Interviewer: How does a nanobody grip a largely helical patch where tyrosine rings lie among charged side chains? Covering the rings can pay, but burying a charge without a partner is costly.

The target is ribonuclease H from Megavirus chilense: MYKKTRKIDIENVIVFTDGSCVNNGRKHAVGGIGIHFPDRTLNDISRIFTKGCCTNQRTELYAILYAIKYVHSEIGLQNCILNIFTDSQYSINCITKWVPAWIKNNWRTKNNTAVANREFIEPIYRYYNKYNINFTHVDAHTGRDDYDSIANAKADYLATKATKKAISEKKIRMK

The starting binder is: QVQLQESGGGLVQPGGSLRLSCAASGTIDSDGGTGWYRQAPGKERELVASILDGDFTFYAESVEGRFTISRDNVKNTLYLQMNSLKPEDTAMYYCRDVYYNSWGQGTQVTVSS

This is the structural model for those sequences.
């Protein structure tokens, strides 16, 4: 073992992601994403959702994809283990359970319809399959003061902050 | 490995503009990000802007709306357009390739009346 041994450990990056959407499923739905790094590995992110139709599921998925790309751009996913915490069991199931079957079925459901949200799910899965990325479910809106609850609440705050900004900007444009 | 060379720094008045360039030897179209960082005297080096292949961009809050990162894949050159410059933007600016963990030598930007 030499002085240039490096820390021996690959960097563990912990990130909490959350999506927010108002008027879910409607024409005028707006939303945002929140991305929180409790260990301050990277700066937190609060951004308006602008990737097409806004739904709760899409903002949750996009928050995850954005976080992955952000870490890849700044750290390189080959240089870390990325630990993603989300309250979206739907997103976790998509990536960790359902994609292999969707790939075998050419991205169509059992009812022969196109898999919804493929444009977010597929790139997340490509990163997940290629790099060391872990998903952990956390409960939403617990009010507890443990580490996971506090960090998830911060991600939620960032997402709702962006949604509120989107609402304000939409009212201005409507004038 | 990639070698990076910054240019375009200088002295400018508040409200002015500068365009930084980073020429790379070889391809900077890597499986990682490329970007601009800065270090002001007595401060730690910080992210200014980065771009991931396919136009996925990130900006520090302090520069968003004023700075624009872009890349010309034909010229193998990364750019930072800096508008509405402020004295607090004064720093040494570095180009970085995350895949190779390579840094340029830096170019000084000074914003002073």
């Amino acid at each position: 073992m030499y002085k240039k041994t490096r820390k021996i450990d690959i960097e563990n990056v912990i990130v909490f992601t959350d999506g927010s959407c108002v008027n879910n499923g409607r024409k005028h739905a707006v939303g945002g994403i929140g991305i929180h790094f409790p260990d301050r590995t990277l700066n937190d992110i609060s951004r308006i959702f602008t990737k097409g139709c806004c739904t709760n599921q899409r903002t949750e998925l996009y928050a995850i994809l954005y976080a992955i790309k952000y870490v890849h751009s700044e750290i390189g996913l080959q240089n870390c283990i990325l630990n993603i915490f989300t309250d979206s069991q739907y997103s976790i199931n998509c990536i960790t359970k359902w994609v292999p079957a969707w790939i075998k079925n050419n991205w169509r459901t059992k009812n022969n319809t196109a898999v919804a949200n493929r444009e977010f799910i597929e790139p997340i899965y490509r990163y997940y399959n290629k790099y060391n990325i872990n998903f952990t479910h956390v409960d939403a809106h617990t009010g507890r003061d443990d580490y996971d609850s506090i960090a998830n609440a911060k991600a939620d705050y960032l997402a709702t902050k962006a949604t509120k900004k989107a609402i304000s900007e939409k009212k201005i444009r409507m004038k | 490995q990639v070698q990076l060379q910054e240019s375009g720094g200088g002295l400018v008045q508040p409200g002015g503009s500068l365009r930084l360039s980073c020429a790379a030897s070889g391809t900077i179209d890597s499986d990682g990000g490329t970007g601009w960082y800065r270090q002001a005297p007595g401060k730690e080096r910080e992210l200014v802007a980065s771009i991931l292949d396919g136009d996925f961009t990130f900006y520090a809050e302090s520069v968003e709306g004023r700075f624009t990162i872009s890349r010309d894949n034909v010229k193998n050159t990364l750019y930072l357009q800096m508008n509405s410059l402020k004295p607090e933007d004064t720093a040494m600016y570095y180009c970085r390739d995350v895949y190779y963990n390579s840094w340029g030598q830096g170019t000084q930007v000074t914003v002073s009346s």

Designer: The structures are computed, so every effect on binding is a prediction, not a measurement. Numbering runs sequentially along each chain, without an antibody scheme. Each trial mutates the best design so far, the parent.

Interviewer: After G33Y and F56V, does the binder hold the target more or less avidly?

Designer: Far less avidly, the prediction says, with no reliable pose. In the parent, Gly33 in the CDR1 loop grazes target His72 and Ser73, while Phe56 in CDR2 rests against target Tyr66 and Lys69. Tyrosine may crowd the first spot, or valine may underfill the second.

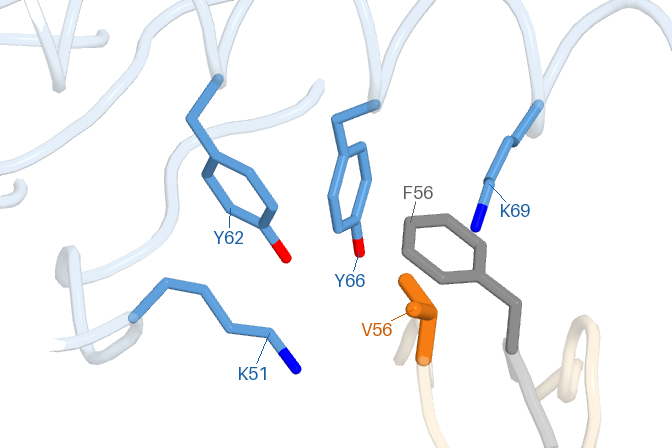
F56V, with the old side chain gray, the new one orange, and target Lys51, Tyr62, Tyr66 and Lys69 blue. These views use one predicted model apiece and draw its polar contacts as dashes; the text follows the consensus of the predictions, so the two can differ.

Interviewer: Sort G32S into a bin: stronger binder, weaker binder, or no change.

Designer: Stronger, as modelled, so it becomes the parent. Gly32 in CDR1 brushes target His72, and serine keeps no lasting contact, but binder Asp31 gains packing against that histidine. Being less flexible than glycine, serine may steady the loop.

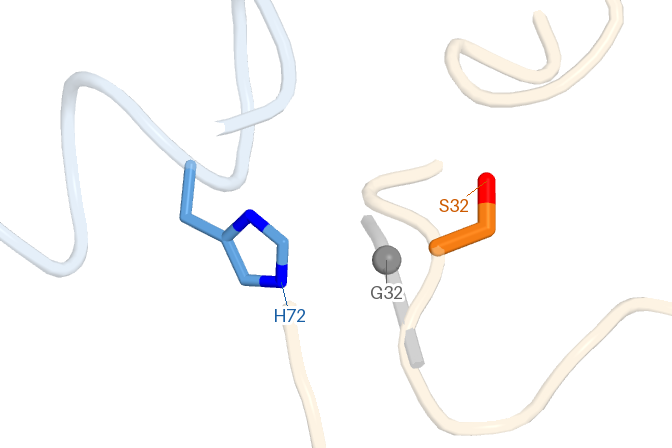
G32S beside target His72.

Interviewer: What happens to binding with D53N and R96Q?

Designer: It is predicted to fall sharply, leaving no dependable pose. Asp53 in CDR2 has no steady partner in this parent, whereas Arg96 in CDR3 hydrogen-bonds to the backbone of target Glu74. The shorter glutamine may not reach, though neither mutation is tested alone.

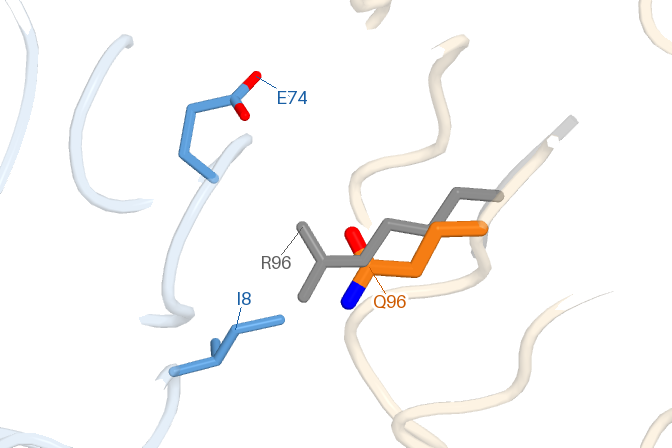
R96Q with target Ile8 and Glu74.

Interviewer: Would you expect S50Y with F56E to help the binder engage?

Designer: No, I expect it to hinder engagement badly. In CDR2, Ser50 hydrogen-bonds to target Ser73 and Glu74, and Phe56 lies against target Tyr66, Lys69 and Tyr70. The variant cannot be placed reliably; perhaps tyrosine is too big, or glutamate sacrifices the ring's packing.

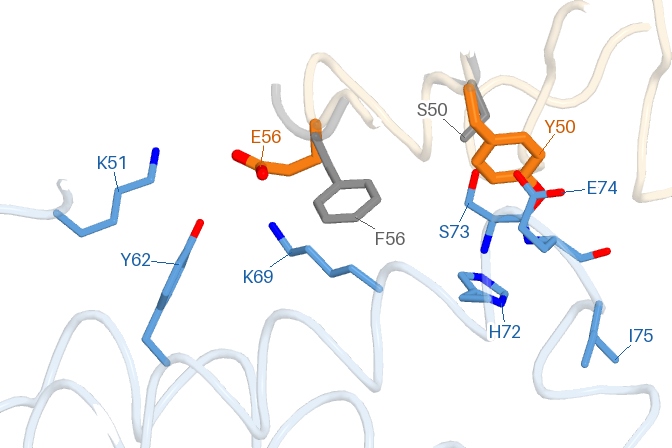
F56E and S50Y laid onto the parent's pose, near target Lys69, Ser73 and Glu74.

Interviewer: True or false: the S50Y and Y99S variant binds about as well as the parent.

Designer: False; it is predicted to bind far worse, with no settled pose. Tyr99 in CDR3 only skims target Gln78, so I suspect the replacement of binder Ser50, a small hydrogen-bonding residue, with a bulky ring.

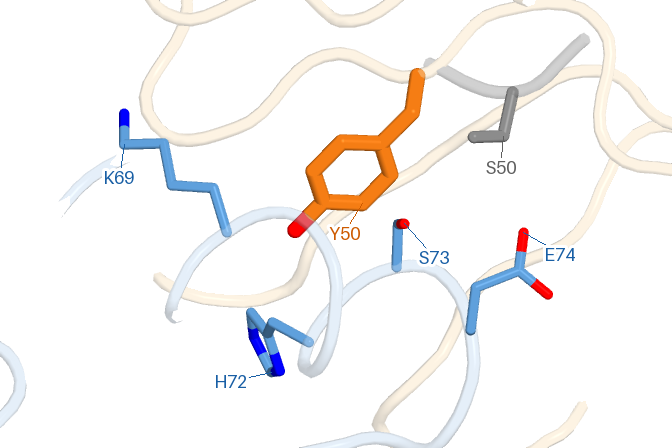
S50Y with target Lys69, His72, Ser73 and Glu74.

Interviewer: How's binding affected by F56D with Y99E?

Designer: Very positively, by prediction, and both carry forward. Binder Asp56 gives up the ring's contacts with target Tyr66 and Tyr70 but still lies against target Lys69, now pairing with its positive charge, and hydrogen-bonds to target Tyr127. Binder Glu99, like the tyrosine, hardly meets target Gln78.

The pose also shifts. Binder Asp53 gains a hydrogen bond to target His72, and framework Tyr37 gains one to the backbone of target Ser73, while binder Asp31 loses its side-chain bonds to target His72 and Tyr131. The new salt bridge is a plausible cause, but the mutations come together.

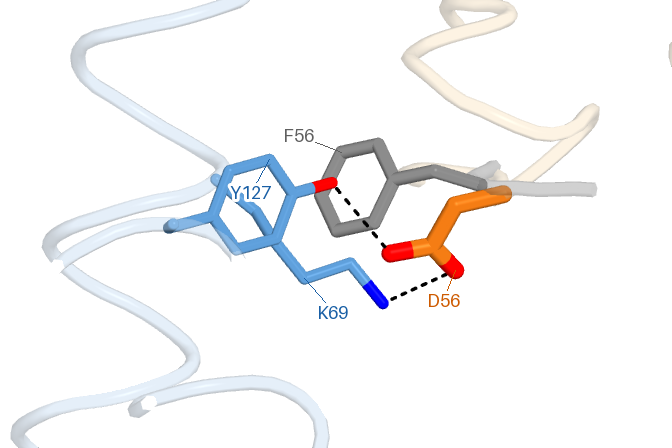
F56D with target Lys69 and Tyr127, the old binder laid onto the new pose.

Interviewer: After F58K and N101I, is binding more or less avid?

Designer: Much less avid in the model, with no trustworthy pose. Phe58 in CDR2 nestles against target Tyr66, Lys69 and Tyr70, so lysine would remove a ring and bring like charges together. Asn101 in CDR3 has no steady contact to lose.

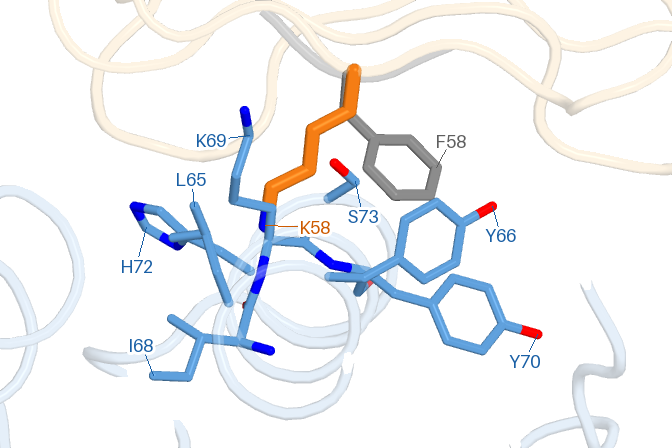
F58K laid onto the parent's pose, near target Tyr66, Lys69 and Tyr70.

Interviewer: Which bin for L52R: stronger, weaker, or unchanged?

Designer: Far weaker, as predicted. Leu52 in CDR2 sits against target Lys69 and His72, and with arginine no convincing pose emerges. A long, positive side chain probably suits this spot poorly in both shape and charge.

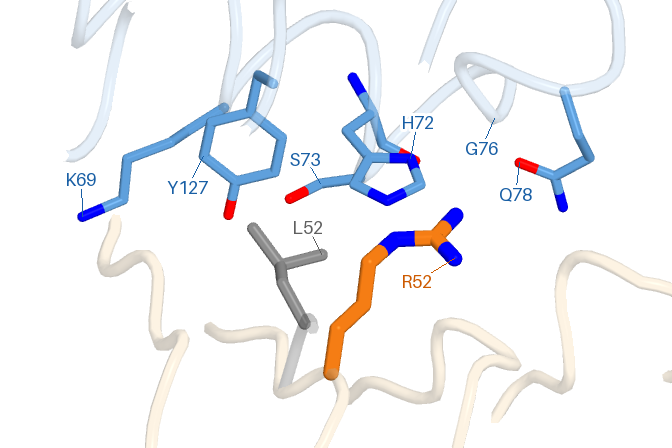
L52R laid onto the parent's pose, near target Lys69 and His72.

Interviewer: What happens to binding in the S50Y and N101S variant?

Designer: Computed binding drops steeply, and the pose is uncertain. Binder Ser50 hydrogen-bonds to target Ser73 in this parent, while binder Asn101 holds nothing steadily. S50Y now fares badly with three different partners, which suggests the ring lacks room.

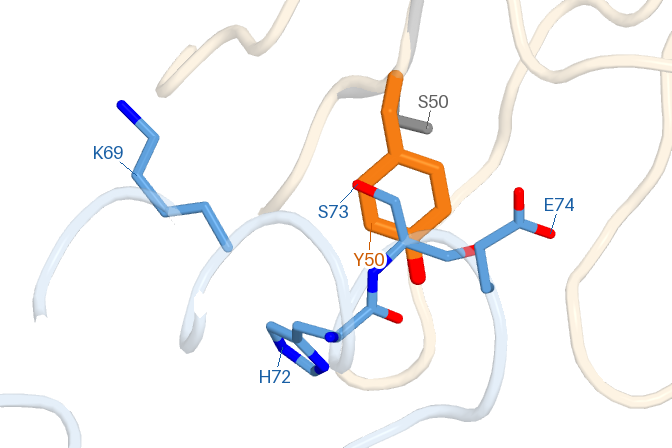
S50Y laid onto the parent's pose, near target Ser73 and Glu74.

Interviewer: Should L52N with V98T help engagement?

Designer: No, the expected effect is a large loss, without a clear pose. Asparagine at binder position 52 probably cannot reproduce leucine's nonpolar fit against target Lys69 and His72. Val98 in CDR3 only grazes target Ser73, Ile75, Gly76 and Asn79, but making it polar may also cost something.

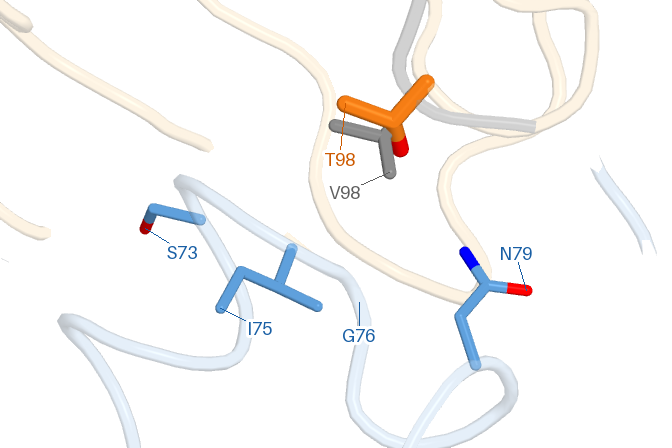
V98T laid onto the parent's pose, near target Ser73, Ile75, Gly76 and Asn79.

Interviewer: Claim: the D53L and V98E variant and the parent bind about equally.

Designer: False; modelled binding is far worse, with no reliable placement. Binder Asp53 by now hydrogen-bonds to target His72 and Tyr131 and forms a salt bridge with target Lys130. Leucine's side chain can do neither, and binder Glu98 may add an unpaired charge near target Ile75.

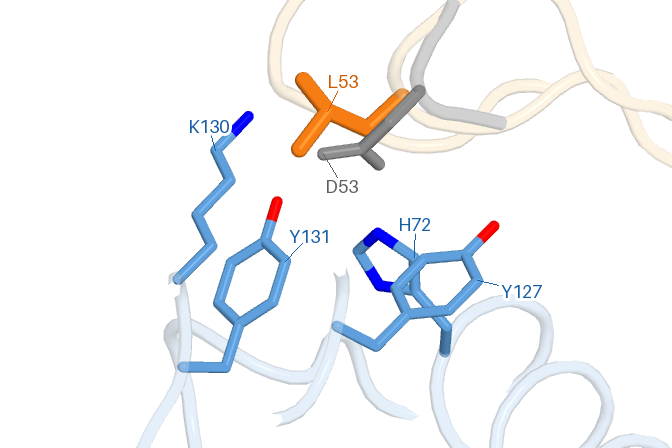
D53L laid onto the parent's pose, near target His72, Tyr127, Lys130 and Tyr131.

Interviewer: How's binding affected by F58Y with Y100W?

Designer: Very negatively, in the prediction. Binder Tyr58 keeps target Tyr70 but exchanges target Tyr66 and Lys69 for Ile45. The pose moves, and although binder Asp56 gains partners, binder Leu52 and Asp53 lose contacts with target His72. Neither ring at CDR3 position 100 makes steady contact, so the added hydroxyl at 58 is my unproven suspect.

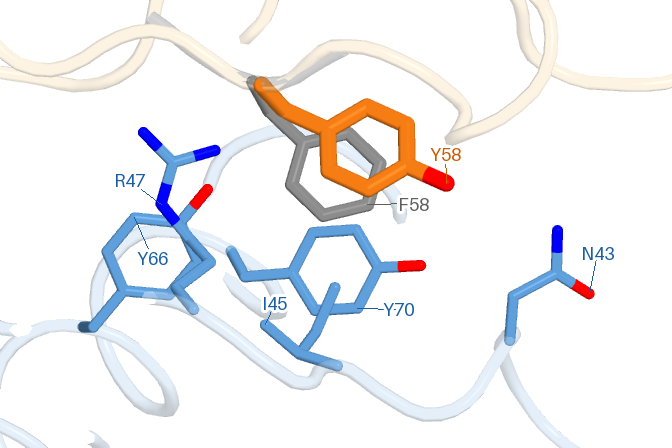
F58Y with target Ile45, Tyr66 and Tyr70, the old binder laid onto the new pose.

Interviewer: With D31Y and D56Q, does it bind more or less avidly?

Designer: Far less avidly, as computed, and in a shifted pose. Asp31 in CDR1 pairs with target Lys130, whereas tyrosine finds no lasting partner. Binder Gln56 leans on target Tyr127 but loses the salt bridge to target Lys69. Removing two acids that face lysines probably explains the drop.

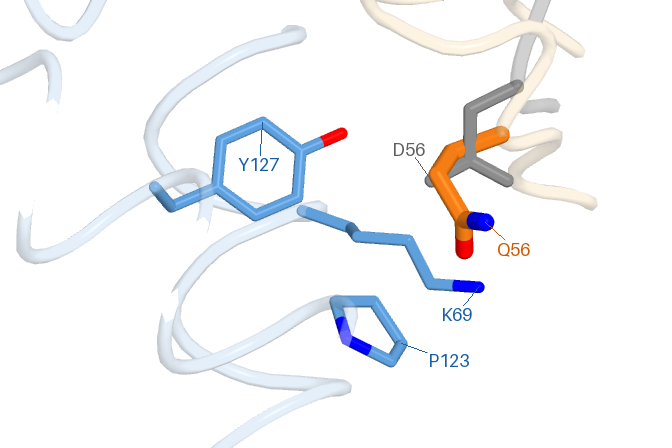
D56Q with target Lys69, Pro123 and Tyr127.

Interviewer: Sort G33P with E99K: stronger, weaker, or no change?

Designer: A stronger predicted binder, and the new parent. Binder Pro33 packs against target His72, where glycine has no steady contact, and may stiffen the loop. Binder Leu52 gains contact with target Ser73, though binder Ser50 loses its hydrogen bond there. Binder Lys99 still only brushes target Gln78, but its contribution cannot be separated.

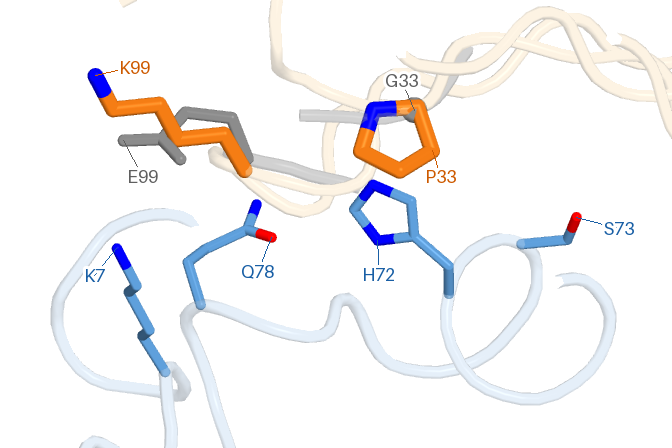
E99K and G33P with target Lys7, His72, Ser73 and Gln78.

Interviewer: What happens to binding with Y100D?

Designer: It is predicted to stay put, so the parent stands. Neither tyrosine nor aspartate at this CDR3 position holds on to the target, which may explain the tolerance.

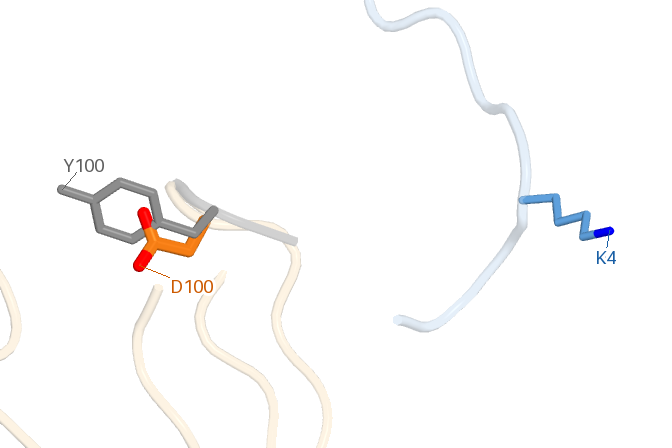
Y100D with target Lys4.

Interviewer: Would you expect S50K with F58N to help?

Designer: No, I expect a severe hindrance, and no credible pose appears. Binder Ser50 fits against target Ser73, where lysine may be too long. Asparagine probably cannot replace binder Phe58's broad contact with target Tyr66, Lys69 and Tyr70.

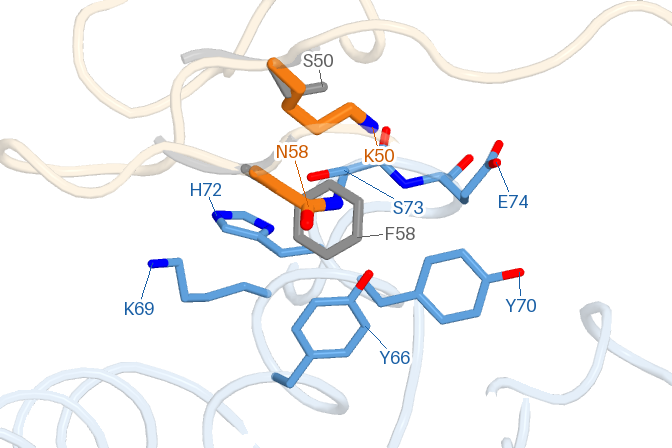
F58N and S50K laid onto the parent's pose, near target Tyr66, Lys69, Tyr70 and Ser73.

Interviewer: True or false: the K99R variant and the parent bind about equally.

Designer: True, as modelled, and binder Lys99 stays. Both side chains are long and positive, and both scarcely reach target Gln78.

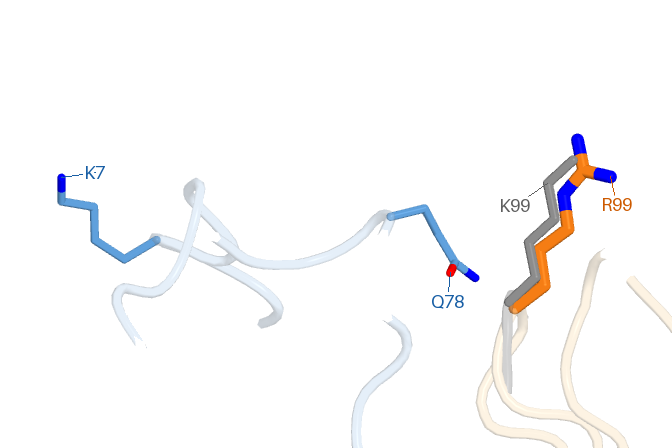
K99R with target Lys7 and Gln78.

Interviewer: How's binding affected by P33G with D56F?

Designer: Negatively, by a large predicted margin. Binder Gly33 loses proline's packing on target His72, and binder Phe56 rests on target Tyr66, Lys69 and Tyr70 without the salt bridge. As the pose shifts, binder Asp31 regains target His72, but binder Asp53 loses its bonds to target His72 and Lys130. This supports the pair of proline and aspartate without apportioning credit.

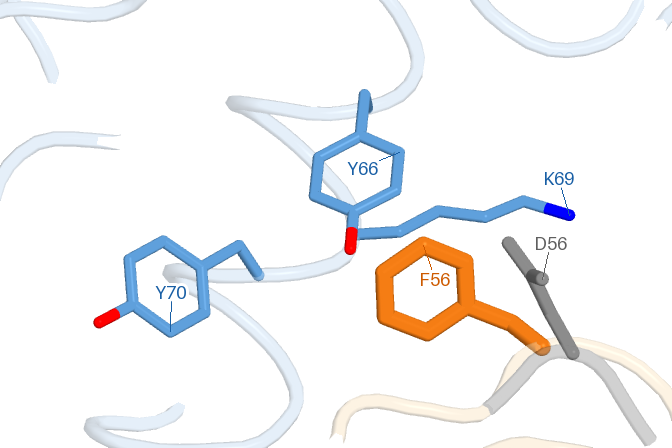
D56F with target Tyr66, Lys69 and Tyr70, the old binder laid onto the new pose.

Interviewer: Which design comes out best overall?

Designer: The one carrying G32S, G33P, F56D and Y99K, predicted to bind far better than the start: QVQLQESGGGLVQPGGSLRLSCAASGTIDSDSPTGWYRQAPGKERELVASILDGDDTFYAESVEGRFTISRDNVKNTLYLQMNSLKPEDTAMYYCRDVKYNSWGQGTQVTVSS

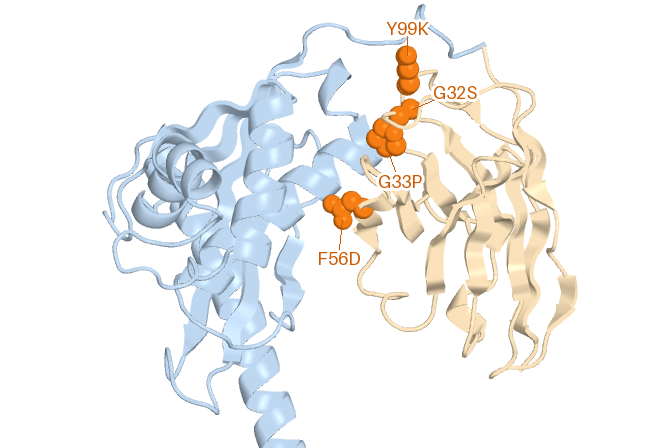
The whole final complex, target pale blue and binder pale orange, with side chains that differ from the start as orange spheres.

Interviewer: So what does this target want from a binder?

Designer: The predictions favor acids facing its lysines: binder Asp56 at target Lys69, and binder Asp31 and Asp53 at target Lys130. They favor nonpolar packing along the helix, with binder Phe58 against target Tyr66, Lys69 and Tyr70, and binder Leu52 and Pro33 against target His72. Binder position 50 seems to need a small residue, and serine at 32 appears to help indirectly.

Binder Arg96 and framework Tyr37 and Leu47 surround target Glu74, while framework Glu64 pairs with target Arg47 and Lys51, though no trial tests those framework residues.

On the binder, the predictions argue against bulk at 50, polar or positive replacements at 52 and 58, and removing the paired acids or Arg96, with most of that evidence coming from double mutations. Positions 99 and 100 look more forgiving.